# A nanobody against ribosomal protein L11

How does a binder grip a surface that mixes charged side chains, hydrophobic patches and exposed backbone? Each polar group it covers loses water and needs a partner in return. That was the problem posed by 50S ribosomal protein L11 from Nephromyces sp. ex Molgula occidentalis.

Target sequence: MLKKIIKKIKIQLPSSKAIPNSFLGSILGPYGINIIKFCQEYNNLTKSFLNLQIPVVAIIYSDKSYELKLKTPTLSSLINNYSEGINKKNLYKENLYKIINLKQKEFPLLSFNKIKNHICKSAQSLGVYCSI

Starting nanobody: QVQLVESGGGLVQAGDSLRLACAASGIPVSSLSVGWFRQAPGKEREYIARIQAYDDTTYYADSVKGRYTISRDNAKNTAYLQMNSLKPEDTANYYCAAEREYSTTTREQGWDYWGQGTQVTVSS

Co-folded model of the target and the binder:
């Protein structure tokens, strides 16, 4: 049987804590996807991440099966999760480097400084100060 | 551009071990999910193993679980498939594949880069 991709659905979900709800039902239900099993699979796949937002692509095939592709956690969720100090307004060097190293894996051909500058610019727009 | 080159195939006897290599170029292998597929004559390509980008989580098909081990060596930019306790039914052309995502994709259409294949023949 020829199994072709019929749809790619892009959604953003909390790591390890997706729940079956009407939003997922409205998006995935038309394709016959079991929302409970989808959440179980996604939560197991992301169990090593806590309090982050994960961009997910659900690839739906002609036989109504699906597969998941996950991107690294969103930059805003990483910055918020790793920010510290009064009112979580500081991104200290150690945590900044953790975010850089994670994003470097996603963009291996970009320089460390390009990634660092992008992260710090994004942190600034969120009201978070990068400490070198 | 990303290129994958398999090596290490050959003729072996049942019960033997063999290690396949998948040498990557154009991108660090640590940034790739690497998978192995095999195709016996007249059969569809079968997904057999994966090592995920980023955290090295591994998955194996039931047909090879316990006998095969996938790994990578970042210094050599190479992924490996260690195959132990080989059986005649393991005879196939073995392909490595890669993608940049952490995923559950087991179908060949979900993988971006492919090697040329290396033949493994297991005689009884």
């Amino acid at each position: 049987m020829l199994k072709k991709i019929i749809k790619k659905i892009k959604i953003q979900l909390p790591s390890s804590k997706a729940i079956p709800n009407s939003f997922l039902g409205s998006i995935l239900g038309p394709y016959g996807i079991n929302i409970i099993k989808f959440c179980q699979e996604y939560n197991n796949l992301t169990k090593s991440f806590l309090n982050l937002q994960i961009p997910v692509v659900a690839i739906i095939y002609s036989d109504k099966s699906y597969e998941l592709k996950l991107k690294t956690p969103t930059l805003s969720s990483l910055i918020n999760n790793y920010s510290e100090g009064i009112n979580k307004k500081n991104l200290y060097k150690e945590n900044l480097y953790k975010i850089i190293n994670l994003k470097q894996k996603e963009f291996p051909l970009l320089s460390f400084n390009k990634i660092k500058n992008h992260i710090c610019k994004s942190a600034q727009s969120l009201g978070v100060y990068c400490s070198i | 551009q990303v290129q994958l080159v398999e090596s290490g195939g050959g003729l072996v006897q049942a019960g033997d071990s063999l290690r396949l290599a998948c040498a990557a170029s154009g991108i660090p292998v640590s940034s790739l999910s690497v998978g192995w597929f095999r195709q016996a004559p007249g059969k569809e390509r079968e997904y057999i193993a994966r090592i995920q980008a980023y955290d090295d989580t591994t998955y194996y098909a039931d047909s090879v679980k316990g006998r095969y081990t996938i790994s990578r060596d970042n210094a050599k930019n190479t992924a490996y498939l260690q195959m132990n306790s080989l059986k005649p039914e393991d005879t196939a052309n073995y392909y490595c594949a890669a993608e940049r995502e952490y995923s559950t994709t087991t179908r060949e259409q979900g993988w971006d880069y492919w090697g040329q294949g290396t033949q493994v023949t297991v005689s009884s």

All structures and outcomes here were computed from models of the interface, and none was measured. Numbering runs sequentially along each chain, with no antibody scheme.

In the starting model, the nanobody's CDR3 loop lay along the target strand from Glu67 to Leu70, while CDR1 and CDR2 met the target around Lys105 and Pro108. Each step edited the nanobody and was compared with the parent, the best design up to then.

## 1. T104L/T106V

With T104L/T106V, predicted binding was much weaker. In the parent's CDR3, Thr104 lay against the target's Leu45 and hydrogen-bonded to the Leu68 backbone, while Thr106 bonded to Glu67. The variant had no reliable pose. Removing both hydroxyls may have left polar target groups unpartnered, but the edits could not be separated.

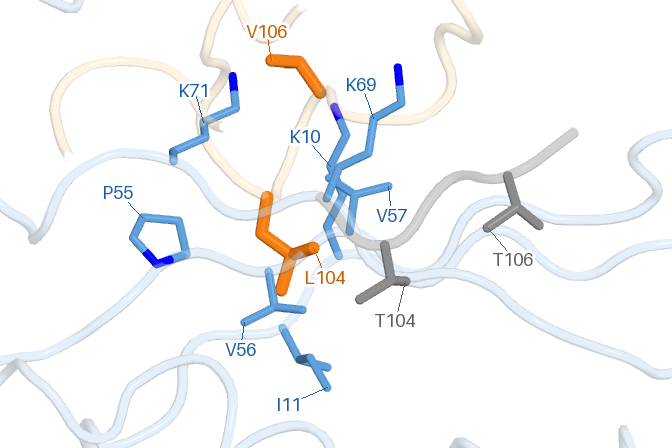
T104L/T106V laid onto the parent's pose near target Lys10, Val56, Lys69 and Lys71, with old side chains gray, new ones orange and target residues blue. Only one of the repeated predictions is pictured each time, with dashes for its possible hydrogen bonds; the text counts only contacts that most of the models share.

## 2. T104R

T104R alone was predicted to impair binding severely. No trustworthy pose emerged. Threonine offers a methyl for the target's Leu45 and a hydroxyl for the Leu68 backbone, a compact pairing that long, charged arginine probably could not reproduce.

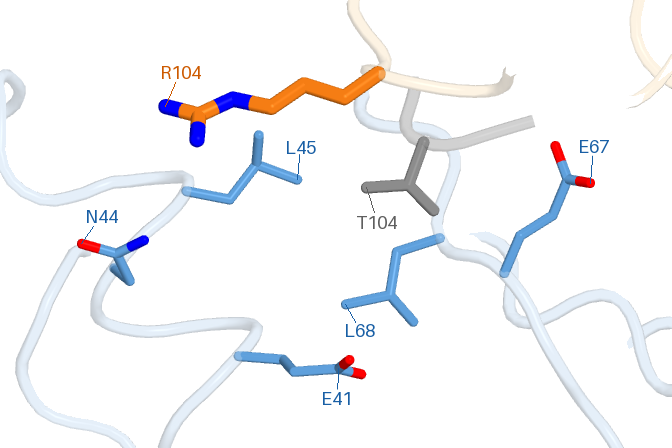
T104R with target Glu41, Asn44, Leu45, Glu67 and Leu68.

## 3. I27W/Q109E

I27W/Q109E made predicted binding stronger, and the pair became the parent. In CDR1, Ile27 had rested on the target's Pro108; the broader Trp27 also covered Leu109, plausibly burying more hydrophobic surface. In CDR3, Gln109 had bonded to the target's Lys3 backbone, whereas Glu109 settled against Ile5. Either edit could have supplied the gain.

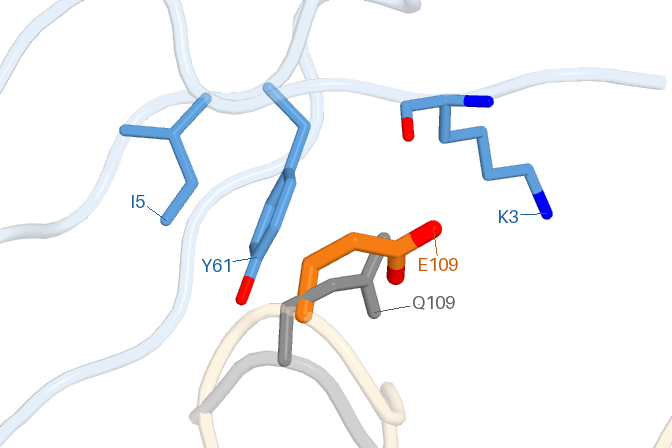
Q109E with target Lys3, Ile5 and Tyr61.

## 4. P28E/Y102H

Predicted binding fell sharply with P28E/Y102H. The nanobody's Pro28 had sat on target Pro108, but Glu28 found no stable partner. In CDR3, His102 kept tyrosine's contacts with target Leu70 and added Leu45 and Phe49. However, the pose shifted, and the nanobody's Ser31 lost its bond to the target's Lys105 backbone. The new contacts apparently did not repay that disturbance.

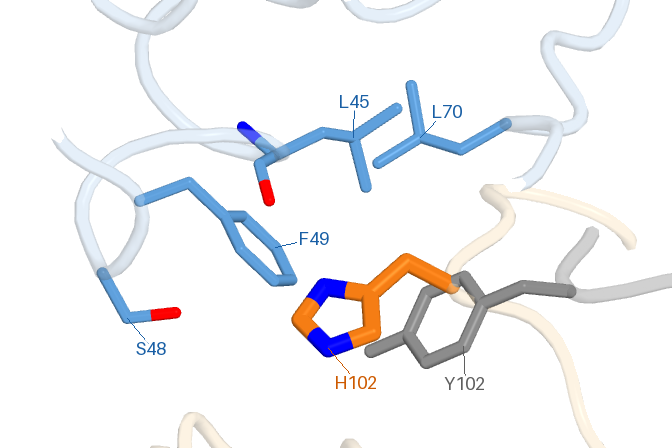
Y102H with target Leu45, Ser48, Phe49 and Leu70.

## 5. G110Q

G110Q left predicted binding far weaker. In the parent's CDR3, the Gly110 backbone had hydrogen-bonded to target Lys69; with glutamine, the complex could not be modelled with confidence. The loop may need glycine's small size or its freedom to adopt unusual backbone angles.

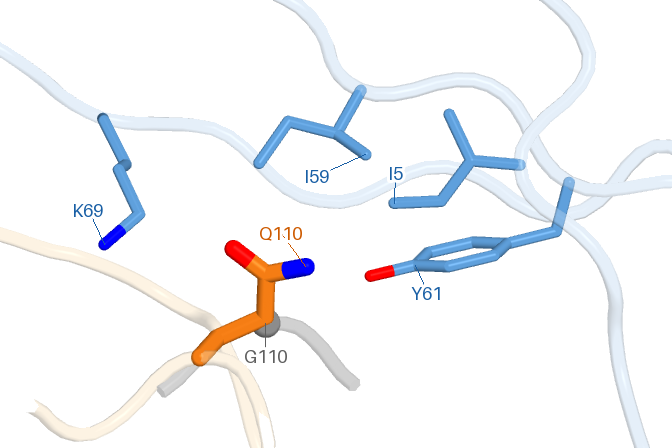
G110Q with target Ile5, Ile59, Tyr61 and Lys69.

## 6. A53I

A53I was predicted to improve binding and was carried forward. In CDR2, Ala53 had made no lasting target contact, and Ile53 only grazed target Lys105. Its neighbor Tyr54, however, gained packing against target Thr72, so the branched side chain may have helped by positioning the loop.

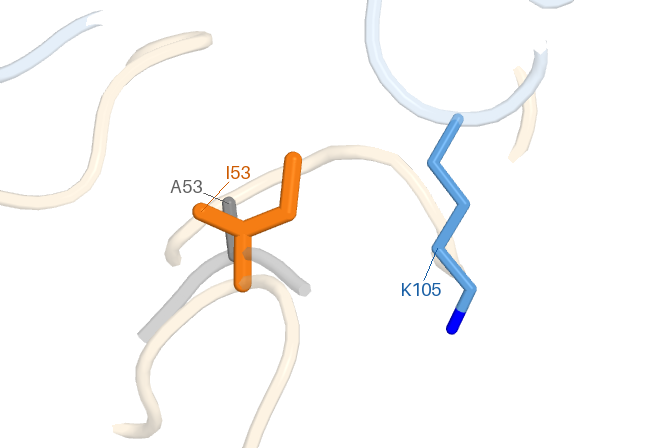
A53I with target Lys105.

## 7. T105H/R107E

For T105H/R107E, predicted binding was much weaker. In CDR3, His105 kept threonine's packing on target Glu67 and Lys69 and added Ile59. Arg107 had sat near the like-charged target Lys3, and Glu107 turned that into a salt bridge, but gave up arginine's contacts with Tyr61, Asp63 and Ser65. The nanobody's Glu99 and Gly110 also let go of Lys69. Relieving one repulsion seemed poor compensation for these losses.

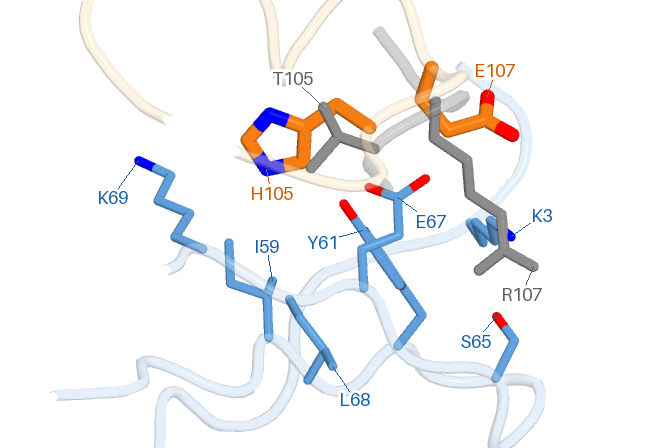
T105H/R107E with target Lys3, Ile59, Tyr61, Ser65, Glu67 and Lys69.

## 8. S31D/E99Q

S31D/E99Q was predicted to impair binding greatly. Ser31 in CDR1 had bonded to the target's Lys105 backbone and touched Pro108, while Glu99 in CDR3 had formed a salt bridge with Lys69. Aspartate cannot normally donate serine's hydrogen bond, and glutamine has no charge. Either could matter, and there was no dependable pose to inspect.

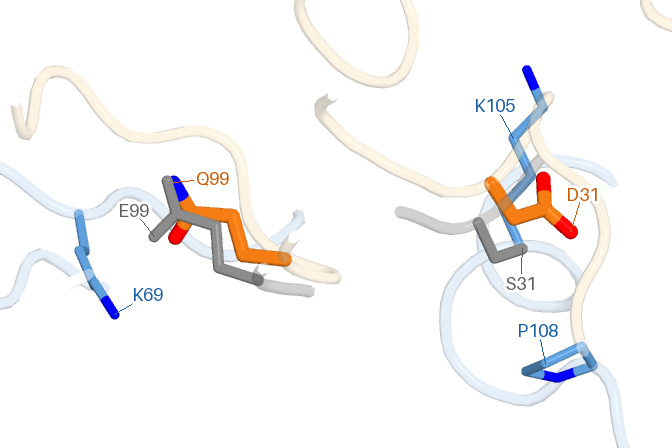
S31D/E99Q with target Lys69, Lys105 and Pro108.

## 9. E99Y/Y102S

After E99Y/Y102S, predicted binding was far weaker. Tyr99 merely brushed target Lys69, where glutamate had paired with its charge. Ser102 preserved the backbone bond and packing with target Leu70 and also touched Leu45, while the nanobody's Thr106 lost its side-chain bond to Glu67. The missing salt bridge was a likely contributor, though losing the aromatic ring may also have counted.

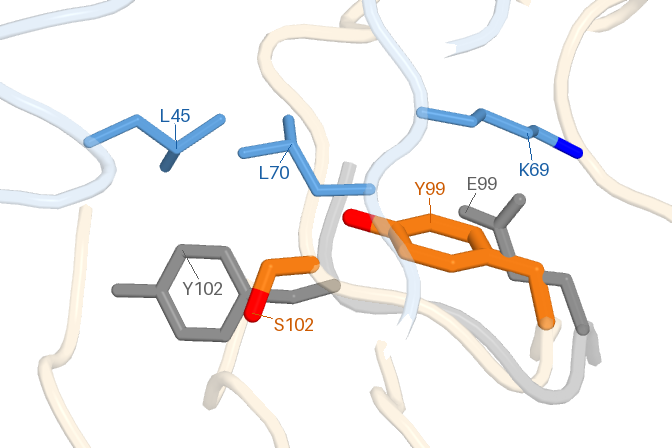
E99Y/Y102S with target Leu45, Lys69 and Leu70.

## 10. G26F/E109W

G26F/E109W weakened predicted binding drastically. Gly26 in CDR1 had only skimmed target Leu109, and Glu109 in CDR3 had leaned on Ile5. Aromatic rings might seem suited to such hydrophobic neighbors, yet no convincing pose resulted. One or both may have been too bulky.

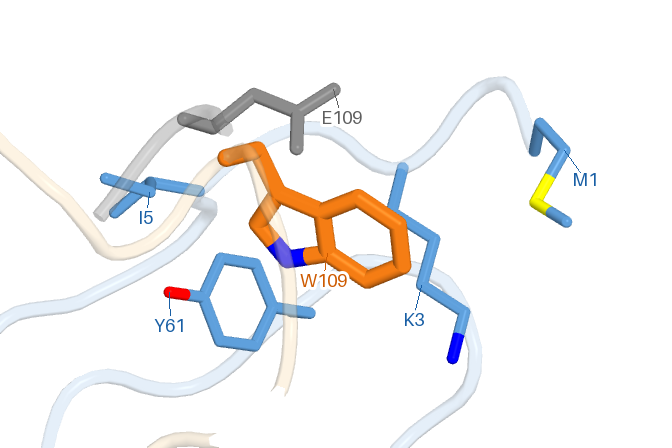
E109W with target Met1, Lys3, Ile5 and Tyr61.

## 11. P28M/R107H

Predicted binding was much weaker with P28M/R107H. Met28 still touched target Pro108, though it lacked proline's rigidity. His107 kept the packing on target Lys3 and Tyr61 and bonded to Lys3 and Glu67, but lost arginine's links to Asp63 and Ser65. Shorter and mostly neutral, histidine was probably an incomplete substitute.

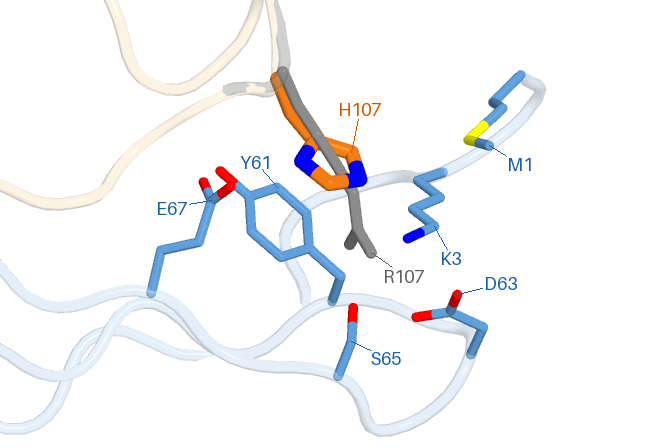
R107H with target Lys3, Tyr61, Asp63, Ser65 and Glu67.

## 12. T104S/R107L

T104S/R107L was predicted to impair binding heavily. Ser104 retained threonine's bonds to target Leu68 but, lacking the methyl, no longer packed on Leu45. Leu107 still lay against target Lys3 and Tyr61 but could not bond to Asp63 or Ser65. Each kept only part of its predecessor's role, and their shares of the loss remained unknown.

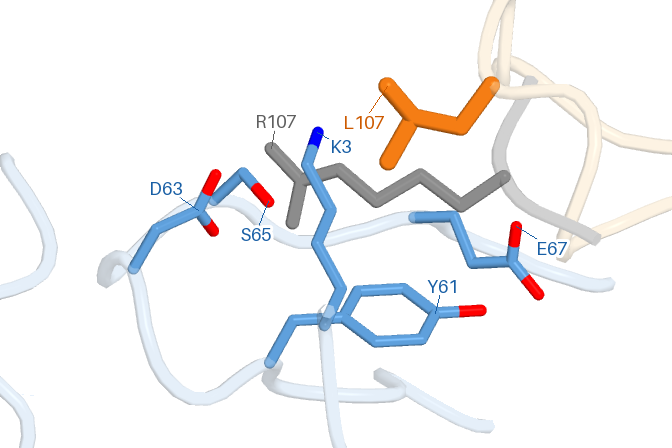
R107L with target Lys3, Tyr61, Asp63, Ser65 and Glu67.

## 13. T106H/E108R

With T106H/E108R, predicted binding was stronger, and this design became the parent. In CDR3, His106 preserved threonine's hydrogen bonds to target Glu67 and added packing against it, as did the neighboring Arg107. Glu108 had lacked a steady partner, and Arg108 only just reached target Leu2. A closer fit around Glu67 was a plausible cause, although the charge reversal may have contributed.

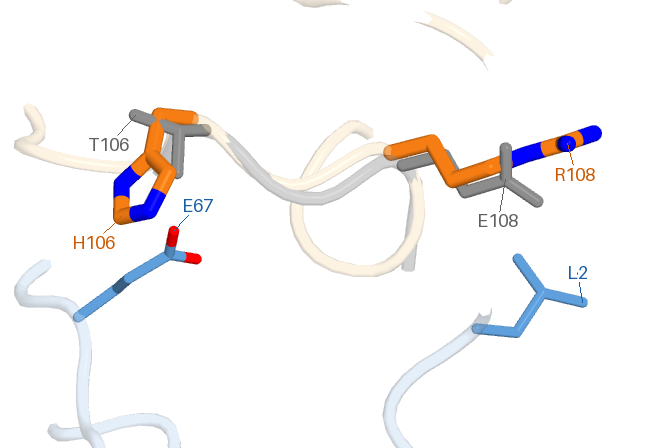
T106H/E108R with target Leu2 and Glu67.

## 14. E99L/T104R

E99L/T104R gave weaker predicted binding. Leu99 lay against target Lys69 without glutamate's salt bridge, and the nanobody's Glu101 lost its own bridge to that lysine. Arg104 still touched target Leu45 and bonded to Asn44, but abandoned Leu68. Both changes appeared to loosen the hold on the strand.

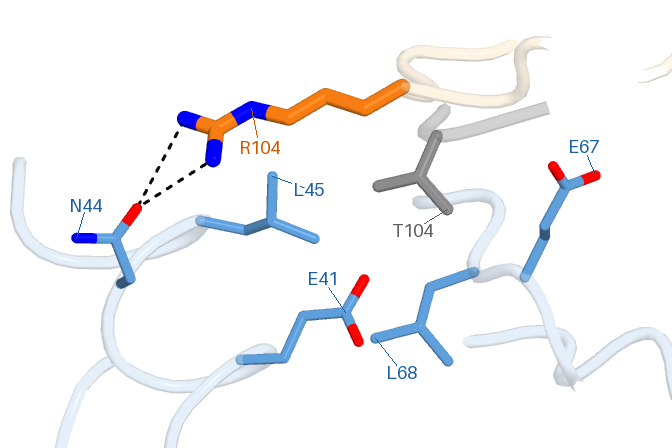
T104R with target Glu41, Asn44, Leu45, Glu67 and Leu68.

## 15. T104R

On this parent, T104R by itself was predicted to impair binding severely. Arg104 again exchanged the bonds to target Leu68 for one to Asn44, and the nanobody's His106 lost its bonds to Glu67. The disruption thus seemed to spread along the loop. The contacts did not clearly explain why the loss exceeded that of the double edit.

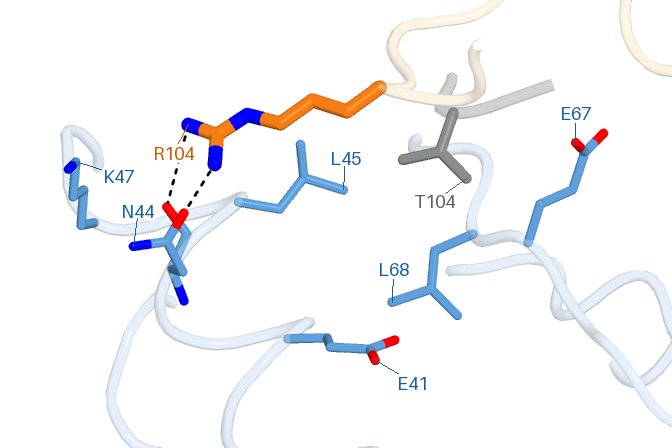
T104R with target Glu41, Asn44, Leu45, Lys47, Glu67 and Leu68.

## 16. E99L

E99L alone made predicted binding weaker. Leucine packed on target Lys69 in place of the salt bridge, and the nanobody's His106 lost its side-chain bond to Glu67. This single edit suggested that the lysine is better met by an opposite charge than by hydrophobic contact.

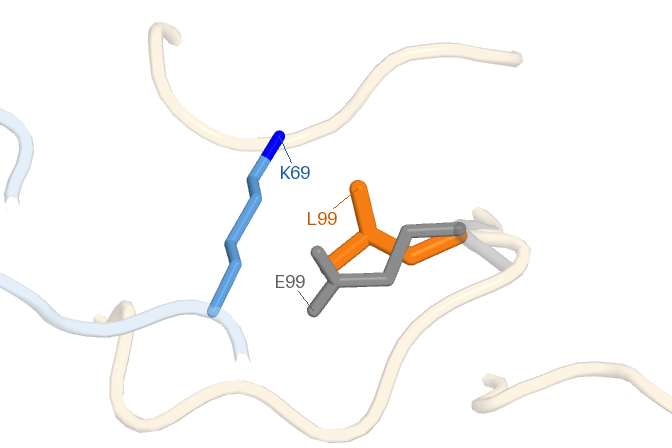
E99L with target Lys69.

## 17. T104R/T105A

Predicted binding was weaker for T104R/T105A. Arg104 once more bonded to target Asn44 instead of Leu68. Thr105 had rested on target Glu67 and Lys69, whereas Ala105 made only faint contact with Glu67. The loss was milder than with T104R alone, perhaps because alanine left the loop room to adjust.

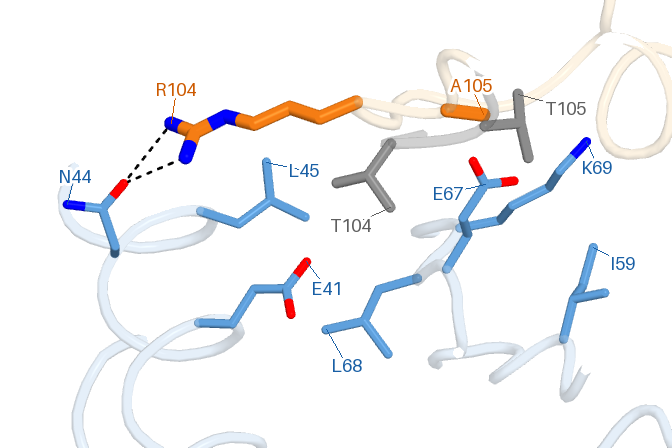
T104R/T105A with target Glu41, Asn44, Leu45, Ile59, Glu67, Leu68 and Lys69.

## What this target wants

The best design came from step 13 and carried I27W/A53I/T106H/E108R/Q109E. Its interface was modelled with confidence, and its predicted binding was much stronger than that of the starting nanobody.

Final sequence: QVQLVESGGGLVQAGDSLRLACAASGWPVSSLSVGWFRQAPGKEREYIARIQIYDDTTYYADSVKGRYTISRDNAKNTAYLQMNSLKPEDTANYYCAAEREYSTTHRREGWDYWGQGTQVTVSS

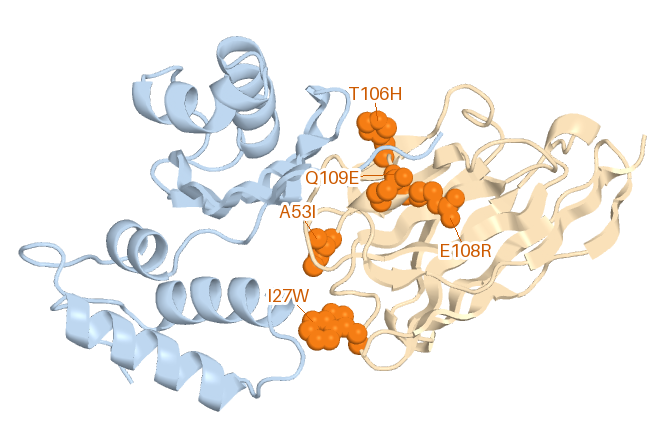
The final complex, with the target pale blue, the nanobody pale orange and side chains that differ from the start as orange spheres.

The predictions favored a CDR3 fitted closely to the target's Glu67–Leu70 strand, with backbone bonds from nanobody positions 102, 104, 106, 107 and 110. They favored compact, polar threonine at 104, glycine at 110 and an acid at 99, which joined Glu101 and Asp112 around target Lys69. Histidine at 106 suited target Glu67, and arginine at 107 reached Asp63 and Ser65, although neither position was edited alone.

Outside CDR3, the favored design placed Trp27 and Pro28 on the target's hydrophobic Pro108 patch, Ser31 against the Lys105 backbone, and isoleucine at 53 beside Tyr54.

The clearest things to avoid, according to the predictions, were arginine at 104, glutamine at 110 and loss of the charge at 99. Every pair that replaced Arg107 or Pro28 also fared poorly. The predicted gains came from adding packing while the hydrogen bonds and salt bridges along the strand stayed in place.